# Mutating a minibinder against the Pseudomonas mannitol repressor

The target was the mannitol repressor from Pseudomonas.

Target sequence: METDKTDEQKFLEELEEVVYSYLSKETAASFKLLRQFIMTLNEESDRGAALVAAEVLSDALGSLIKSKLVSDKKLIQVAFSTAGAFGSFSARIDHAFLQGLLPEALRKDLHLLRKIRNEFAHSTDLKSFETHSIKSRCMELNYYGIGAKNSAPRIVFQRSMGLIFRMIVLKITETQHASVPPNPETKETEEFVRRLVEGIKQTDLDLSIVFKDADLF

Starting binder sequence: MTEEEFDEMLEEFADTVRKYFPGRPPTPESYEEPMELVREFFKFFFMIDDDDILDEILDQILEKLL

Predicted complex (target, then binder):
């Protein structure tokens, strides 16, 4: 329906603005993105919600991993291609966890999402959030708000995906790109070996073995 | 958020209720409609489904209105 804002809508929007006034600009922006994400999921079928959530969170994990990596545009592009090291949702989840970017509960919830998405994607039968296996996985989610014990699985899912999305977005703001380490200094190492070689020549030893650079790298 | 900041936020919520629902008698019954909207706001925005927590929050806002 194409209508102007109601007085009720204006009231609720003003309550939102009150909440935002107690938040930093960065935190308020993260909540606005959270709300946009949940509104997108609300418009989807059960299958669509799972597929969209997986795509959005996979992209967010990609951004999170990139925020920690050395800023090399071409290598990042290759790494995030379909065949690259960070090309799959599963790979992004586990790599982000191994880099210390995700707590264990968040990793577990993202893998639950992946499994739910796979059930919707690979079935010839119509599935829903009331399907036993999907419902059971939703009830295992750690991030679903307060007092969601009796909420429908679709509601638990959407809240969890929204909270996870916000946590990833906030984590991106806390990370810094790794720096390319400087090239090793070789002049002092070369001088040390040269002095060693000259000293050993004075003692008549075979130096072909000594030219290994074990201390020099 | 501090306890003081949260209480200030609830006071601003009460002010907003007065702004959009003016001229109501200072009784709990007269604010029933806006309180249900505020309840749904906390459920949606803060993802709270615990009725005891929601009741406490609403009671604090209502106390400021009365």
């Amino acid at each position: 329906m194409e209508t102007d804002k109601t007085d009720e809508q204006k009231f609720l929007e003003e309550l939102e603005e009150v909440v935002y006034s107690y938040l930093s600009k960065e935190t308020a922006a993260s909540f606005k993105l959270l709300r946009q994400f949940i509104m997108t999921l609300n418009e989807e079928s059960d299958r669509g919600a799972a597929l969209v959530a997986a795509e959005v969170l996979s992209d967010a994990l990609g951004s999170l991993i990139k925020s920690k990596l050395v800023s090399d545009k071409k290598l990042i592009q290759v790494a995030f291609s379909t065949a690259g090291a960070f090309g799959s949702f599963s790979a992004r989840i586990d790599h982000a966890f191994l880099q210390g970017l995700l707590p264990e509960a968040l990793r577990k919830d993202l893998h639950l999402l992946r499994k739910i998405r796979n059930e919707f994607a690979h079935s010839t039968d119509l599935k829903s959030f009331e399907t036993h296996s999907i419902k059971s996985r939703c009830m295992e989610l750690n991030y679903y708000g307060i007092g969601a014990k009796n909420s429908a699985p679709r509601i638990v899912f959407q809240r969890s995906m929204g909270l996870i999305f916000r946590m990833i977005v906030l984590k991106i703001t806390e990370t810094q790109h790794a720096s390319v380490p400087p090239n090793p200094e070789t002049k002092e190492t070369e001088e040390f070996v040269r002095r060693l070689v000259e000293g050993i020549k004075q003692t008549d030893l075979d130096l072909s073995i000594v030219f290994k650079d074990a201390d020099l790298f | 958020m501090t306890e003081e900041e949260f209480d200030e936020m609830l006071e601003e919520f009460a002010d907003t209720v007065r702004k959009y629902f003016p001229g109501r008698p200072p009784t709990p019954e007269s604010y029933e409609e806006p309180m249900e909207l505020v309840r749904e706001f906390f459920k949606f925005f803060f993802m709270i489904d615990d009725d005891d927590i929601l009741d406490e929050i609403l009671d604090q806002i209502l106390e400021k209105l009365l």

All structures and binding outcomes here were computed predictions, and none was backed by experiment.

## 1. F13V+K19H+V38I

F13V+K19H+V38I was predicted to disfavor complex formation, so the starting binder remained the working design. In binder helix 1, F13 had lain against target L15, V18 and V19, whereas the smaller valine reached only L15. Histidine at position 19 gave up the salt bridge to target E14, while I38 in helix 2 still met target F11. Lost nonpolar contact and lost charge pairing were both plausible causes.

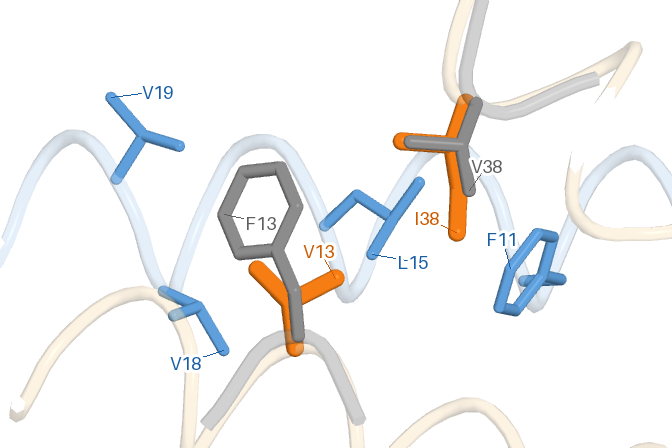
F13V+V38I beside target F11, L15, V18 and V19, with old side chains in gray, new ones in orange and target residues in blue. These views use one predicted model apiece and draw its polar contacts as dashes; the discussion ignores those that don't recur across predictions.

## 2. F13Y+F21L+F41L

Modeling suggested that F13Y+F21L+F41L greatly loosened binding, and the working design was kept. All three phenylalanines had touched the target: F13 at L15, V18 and V19, the loop residue F21 at F11, and F41 of helix 2 at L12, L15, E16 and V19. The variant could not be placed reliably, so its new contacts were unknown. Removing two rings and adding a hydroxyl to the third may have spoiled the fit to this largely nonpolar surface.

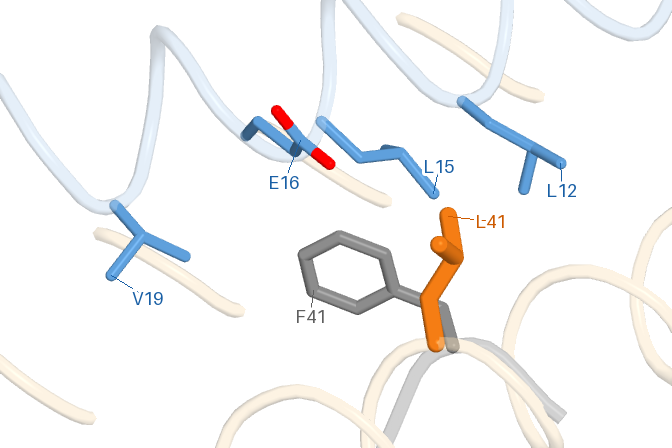
F41L near target L12, L15, E16 and V19, with the variant superimposed on the earlier pose.

## 3. E12Y+F44W+D50Y

With E12Y+F44W+D50Y in place, predicted binding was weaker, and the mutations were dropped. Binder Y12 still touched target V18 and Y22 but lacked the glutamate's hydrogen bond to Y22. In helix 2, W44 kept contact with target R35 but lost I38, despite its larger ring.

In the binder loop, Y50 settled against target I146 and G147, which aspartate had only grazed. However, binder M47 lost its backbone hydrogen bond to I146, and binder I48 lost contact with the same residue. The added bulk may have cost more than it supplied.

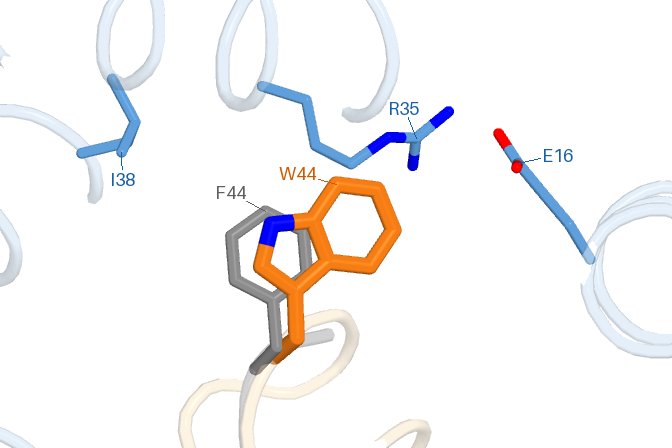
F44W beside target E16, R35 and I38.

## 4. E5M+F13M

Per the model, E5M+F13M probably did not alter affinity, and the working design stood. Binder M5, early in helix 1, touched target Y22 as glutamate had, although binder M1 lost that contact. M13 retained target L15 but not V18 or V19. Reduced reach at position 13 was therefore tolerable here, which cautioned against blaming valine alone for design 1.

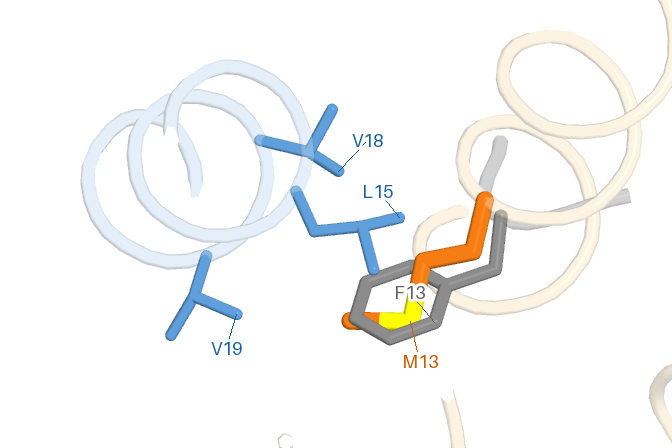
F13M beside target L15, V18 and V19.

## 5. E12D+P25G

E12D+P25G had no clear consequence for predicted complex formation and was not carried forward. Though shorter than glutamate, binder D12 preserved the contacts with target V18 and Y22, including the hydrogen bond. Y22 also gained a backbone hydrogen bond with binder E8 and lost contact with binder E5. Loop position 25 had no lasting target contact before or after. Either acidic side chain seemed adequate at position 12.

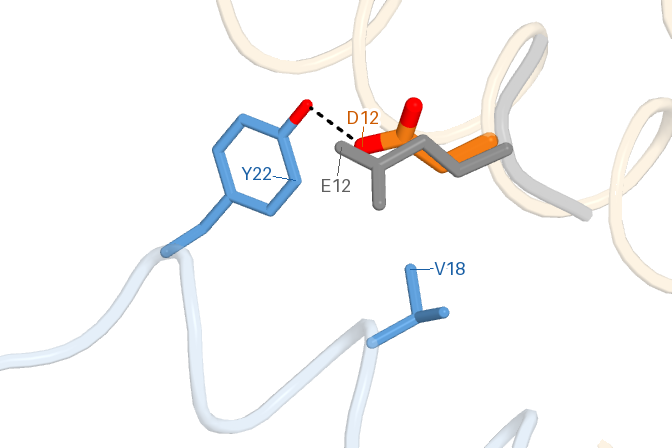
E12D beside target V18 and Y22.

## 6. F41T+D50H

F41T+D50H left a weaker predicted binder, so the working design was unchanged. The ring of binder F41 had spanned target L12, L15, E16 and V19, but the small, polar threonine reached only L15. Nearby contacts shifted, and binder F45 lost target R35. H50 had no lasting contact where aspartate had made very little. Loss of the ring was the likelier cause, although it was not tested alone.

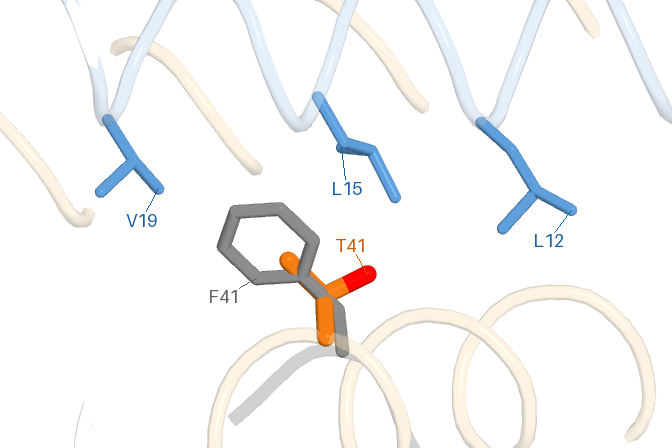
F41T near target L12, L15 and V19, with the old binder superimposed on the new pose.

## 7. F13H+F44D

In the prediction, F13H+F44D likely favored complex formation, and this became the working design. Binder H13 gave up target V19 but stayed against L15 and V18 and added a hydrogen bond to the L15 backbone. Histidine offered a flat ring together with polar nitrogens.

At binder position 44, phenylalanine had rested on target R35 and I38, whereas aspartate formed a salt bridge with the positively charged R35. Each mutation thus exchanged some nonpolar contact for a specific polar interaction, and either or both could have produced the gain.

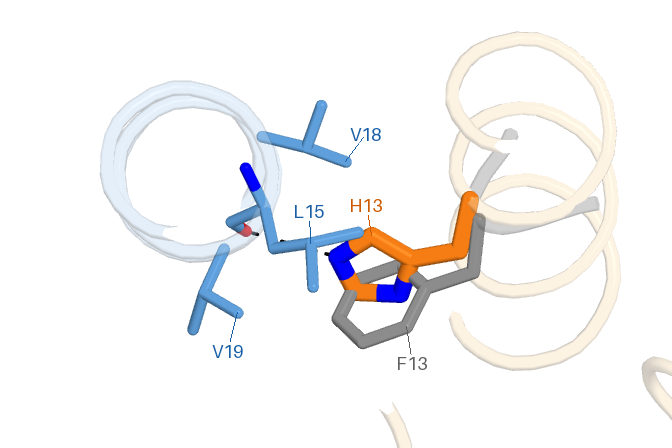
F13H beside target L15, V18 and V19.

## 8. H13F+T16L+V38I

The modeled complex suggested that H13F+T16L+V38I left binding about level with the new working design, and it was not adopted. Binder F13 recovered target V19 but lost the hydrogen bond to L15. In helix 1, L16 touched target F11, E14 and L15, as threonine had, and binder I38 stayed on F11. The mutations might each have been neutral, or a loss at one position might have canceled a gain at another.

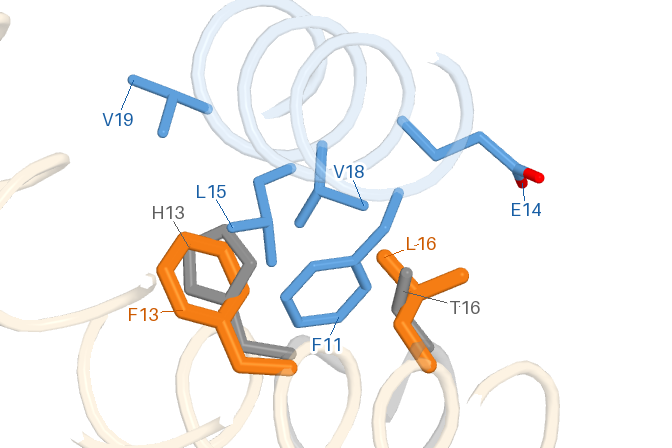
H13F+T16L beside target F11, E14, L15, V18 and V19.

## 9. E8Y+H13M+D44R

With E8Y+H13M+D44R, binding was expected to be weaker than for the working design, which was retained. Binder Y8 in helix 1 kept the contact with target Y22. M13 touched only target L15, without the hydrogen bond, and R44 merely brushed target R35, replacing a salt bridge with a like charge. Both polar interactions from design 7 had disappeared, which supported their value without separating their contributions.

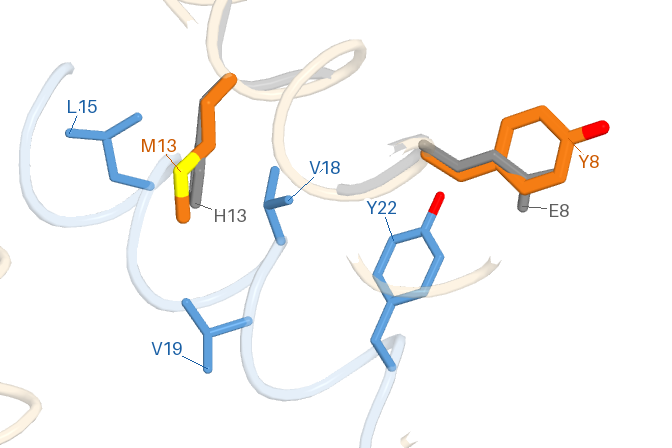
E8Y+H13M beside target L15, V18, V19 and Y22.

## 10. T16L+S30G+E32A

Per the model, T16L+S30G+E32A probably boosted affinity, and all three mutations joined H13 and D44 in the working design. Binder L16 met the same target residues as threonine, namely F11, E14 and L15. Positions 30 and 32 in helix 2 had no lasting target contact in either form, so no new contact explained the gain.

Leucine may have suited the nonpolar F11 and L15 better. If so, its benefit in design 8 had been offset, perhaps by the removal of H13. Indirect effects of the two helix 2 mutations also remained possible.

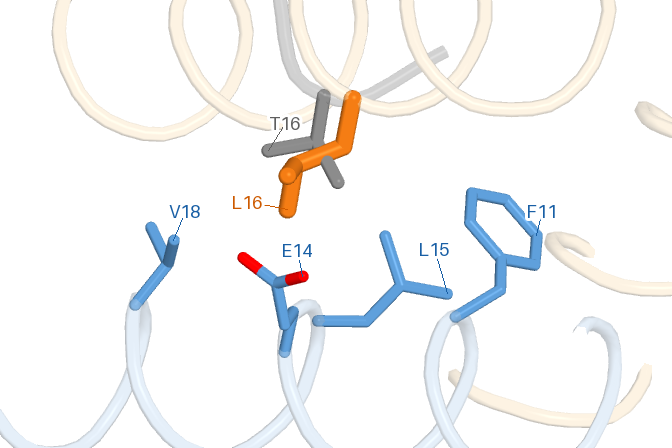
T16L beside target F11, E14, L15 and V18.

## 11. E12L+H13F

For E12L+H13F, the computed consequence was a loss in complex formation, and neither mutation was kept. Binder L12 still lay against target V18 and Y22, but its side chain could not hydrogen bond. F13 regained target V19 at the expense of the bond to the L15 backbone. A new hydrogen bond from binder E8 to target Y22 apparently did not compensate. These two positions together seemed to benefit from polar groups as well as close fit.

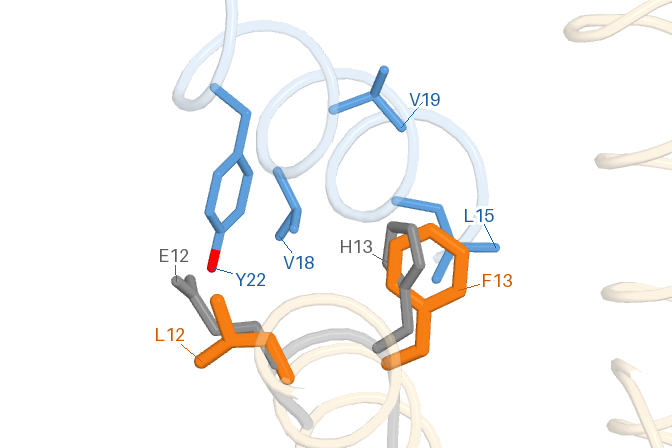
E12L+H13F beside target L15, V18, V19 and Y22.

## 12. Y20F+D44P

Y20F+D44P made a far weaker binder in the prediction and was discarded. Binder Y20, at the end of helix 1, had touched target K10, F11 and E14 and hydrogen bonded to E14. The variant adopted a different pose, with F20 against target E8, F11, L12 and M39.

Binder D44, by then modeled with a backbone hydrogen bond to target R35, gave way to a proline with no lasting contact. Proline lacks an amide hydrogen and may have distorted helix 2, but its effect could not be separated from that of the missing tyrosine hydroxyl.

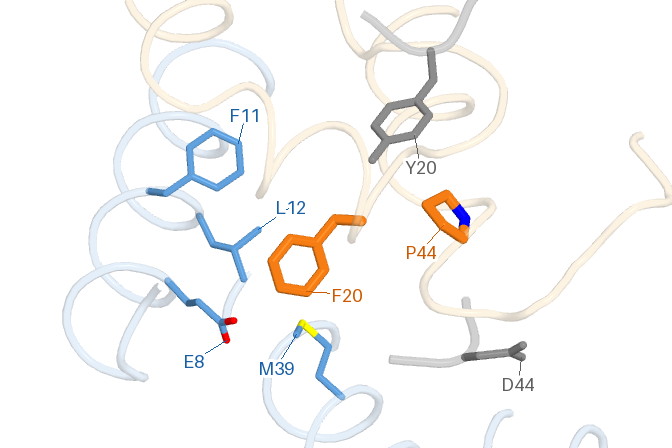
Y20F+D44P with target E8, F11, L12 and M39, with the old binder superimposed on the new pose.

## 13. E8H+L16Y+L37Y

E8H+L16Y+L37Y was predicted to disfavor complex formation strongly, and the working design stood. Previously, binder E8 had touched target Y22, binder L16 had met target F11, E14 and L15, and binder L37 in helix 2 had met target E8 and F11. No dependable pose emerged for the variant. Two bulky tyrosines may have crowded the space around F11, but there were no new contacts with which to check this.

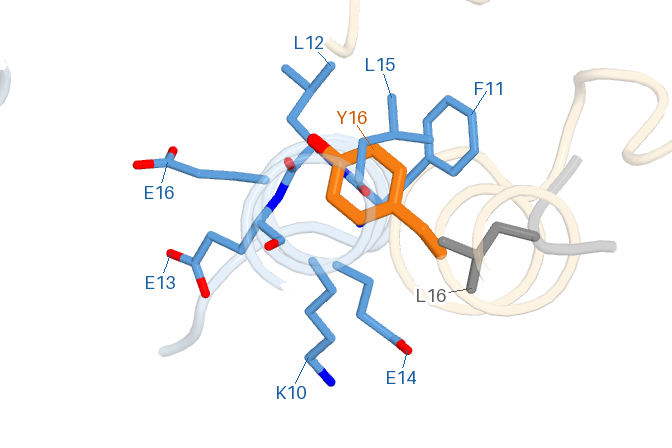
L16Y near target residues K10 through E16, with the variant superimposed on the earlier pose.

## 14. Y20E+D50R

With Y20E+D50R in place, modeled binding was weaker, and the pair was dropped. Binder E20 kept target F11 but lost K10 and put a negative charge near target E14, the tyrosine's former hydrogen bond partner. Binder K19 lost its salt bridge to E14, and binder L16 lost F11. In the loop, R50 leaned on target G147, which aspartate had only skimmed. Repulsion from E14 was a plausible cause.

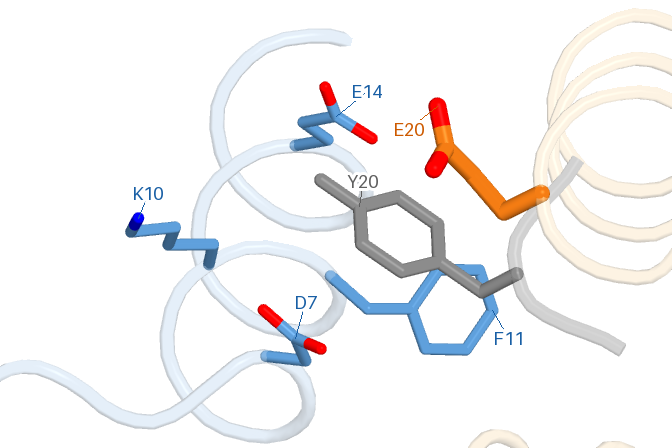
Y20E beside target D7, K10, F11 and E14.

## 15. E5K+Y20L

According to the model, E5K+Y20L probably left affinity about the same, so the working design did not change. Binder K5 retained only a slight touch on target Y22. L20 kept target F11 but lost K10 and E14, the K19 salt bridge again disappeared, and binder V38 gained target L15. The bonds to E14 thus appeared dispensable here, suggesting that design 14 had suffered from something else, such as the like charge or D50R.

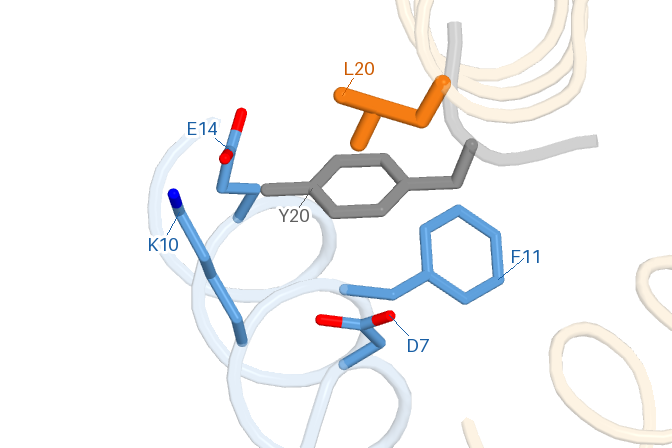
Y20L beside target D7, K10, F11 and E14.

## What the predictions favored

The best overall was design 10, which carried F13H+T16L+S30G+E32A+F44D. It had a confidently modeled interface and was predicted to bind far better than the starting binder.

Final binder sequence: MTEEEFDEMLEEHADLVRKYFPGRPPTPEGYAEPMELVREFFKDFFMIDDDDILDEILDQILEKLL

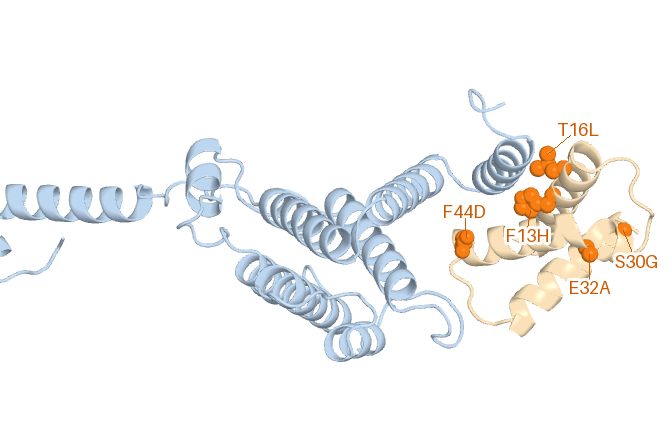
The whole final complex, with the target in pale blue, the binder in pale orange and side chains that differ from the start as orange spheres.

The predictions favored nonpolar coverage of target F11, L15 and V19. Binder L16, V17, F21, L37 and V38 surrounded F11, while M9, F41, F45 and F46 covered V19. In the binder loop, M47 and D49 made backbone hydrogen bonds with target I146, and D49 paired with target R159, although neither was tested by mutation.

Around that core, the favored designs placed polar groups beside specific partners: an acid at binder position 12 for target Y22, histidine at 13 for the target L15 backbone, and aspartate at 44 near target R35. Position 20 accepted tyrosine or leucine against target F11.

The choices to avoid, each inferred from combined mutations, were smaller side chains at binder position 41, tyrosines at 16 and 37, loss of the acid at 12, a negative charge at 20, and arginine, tryptophan or proline at 44.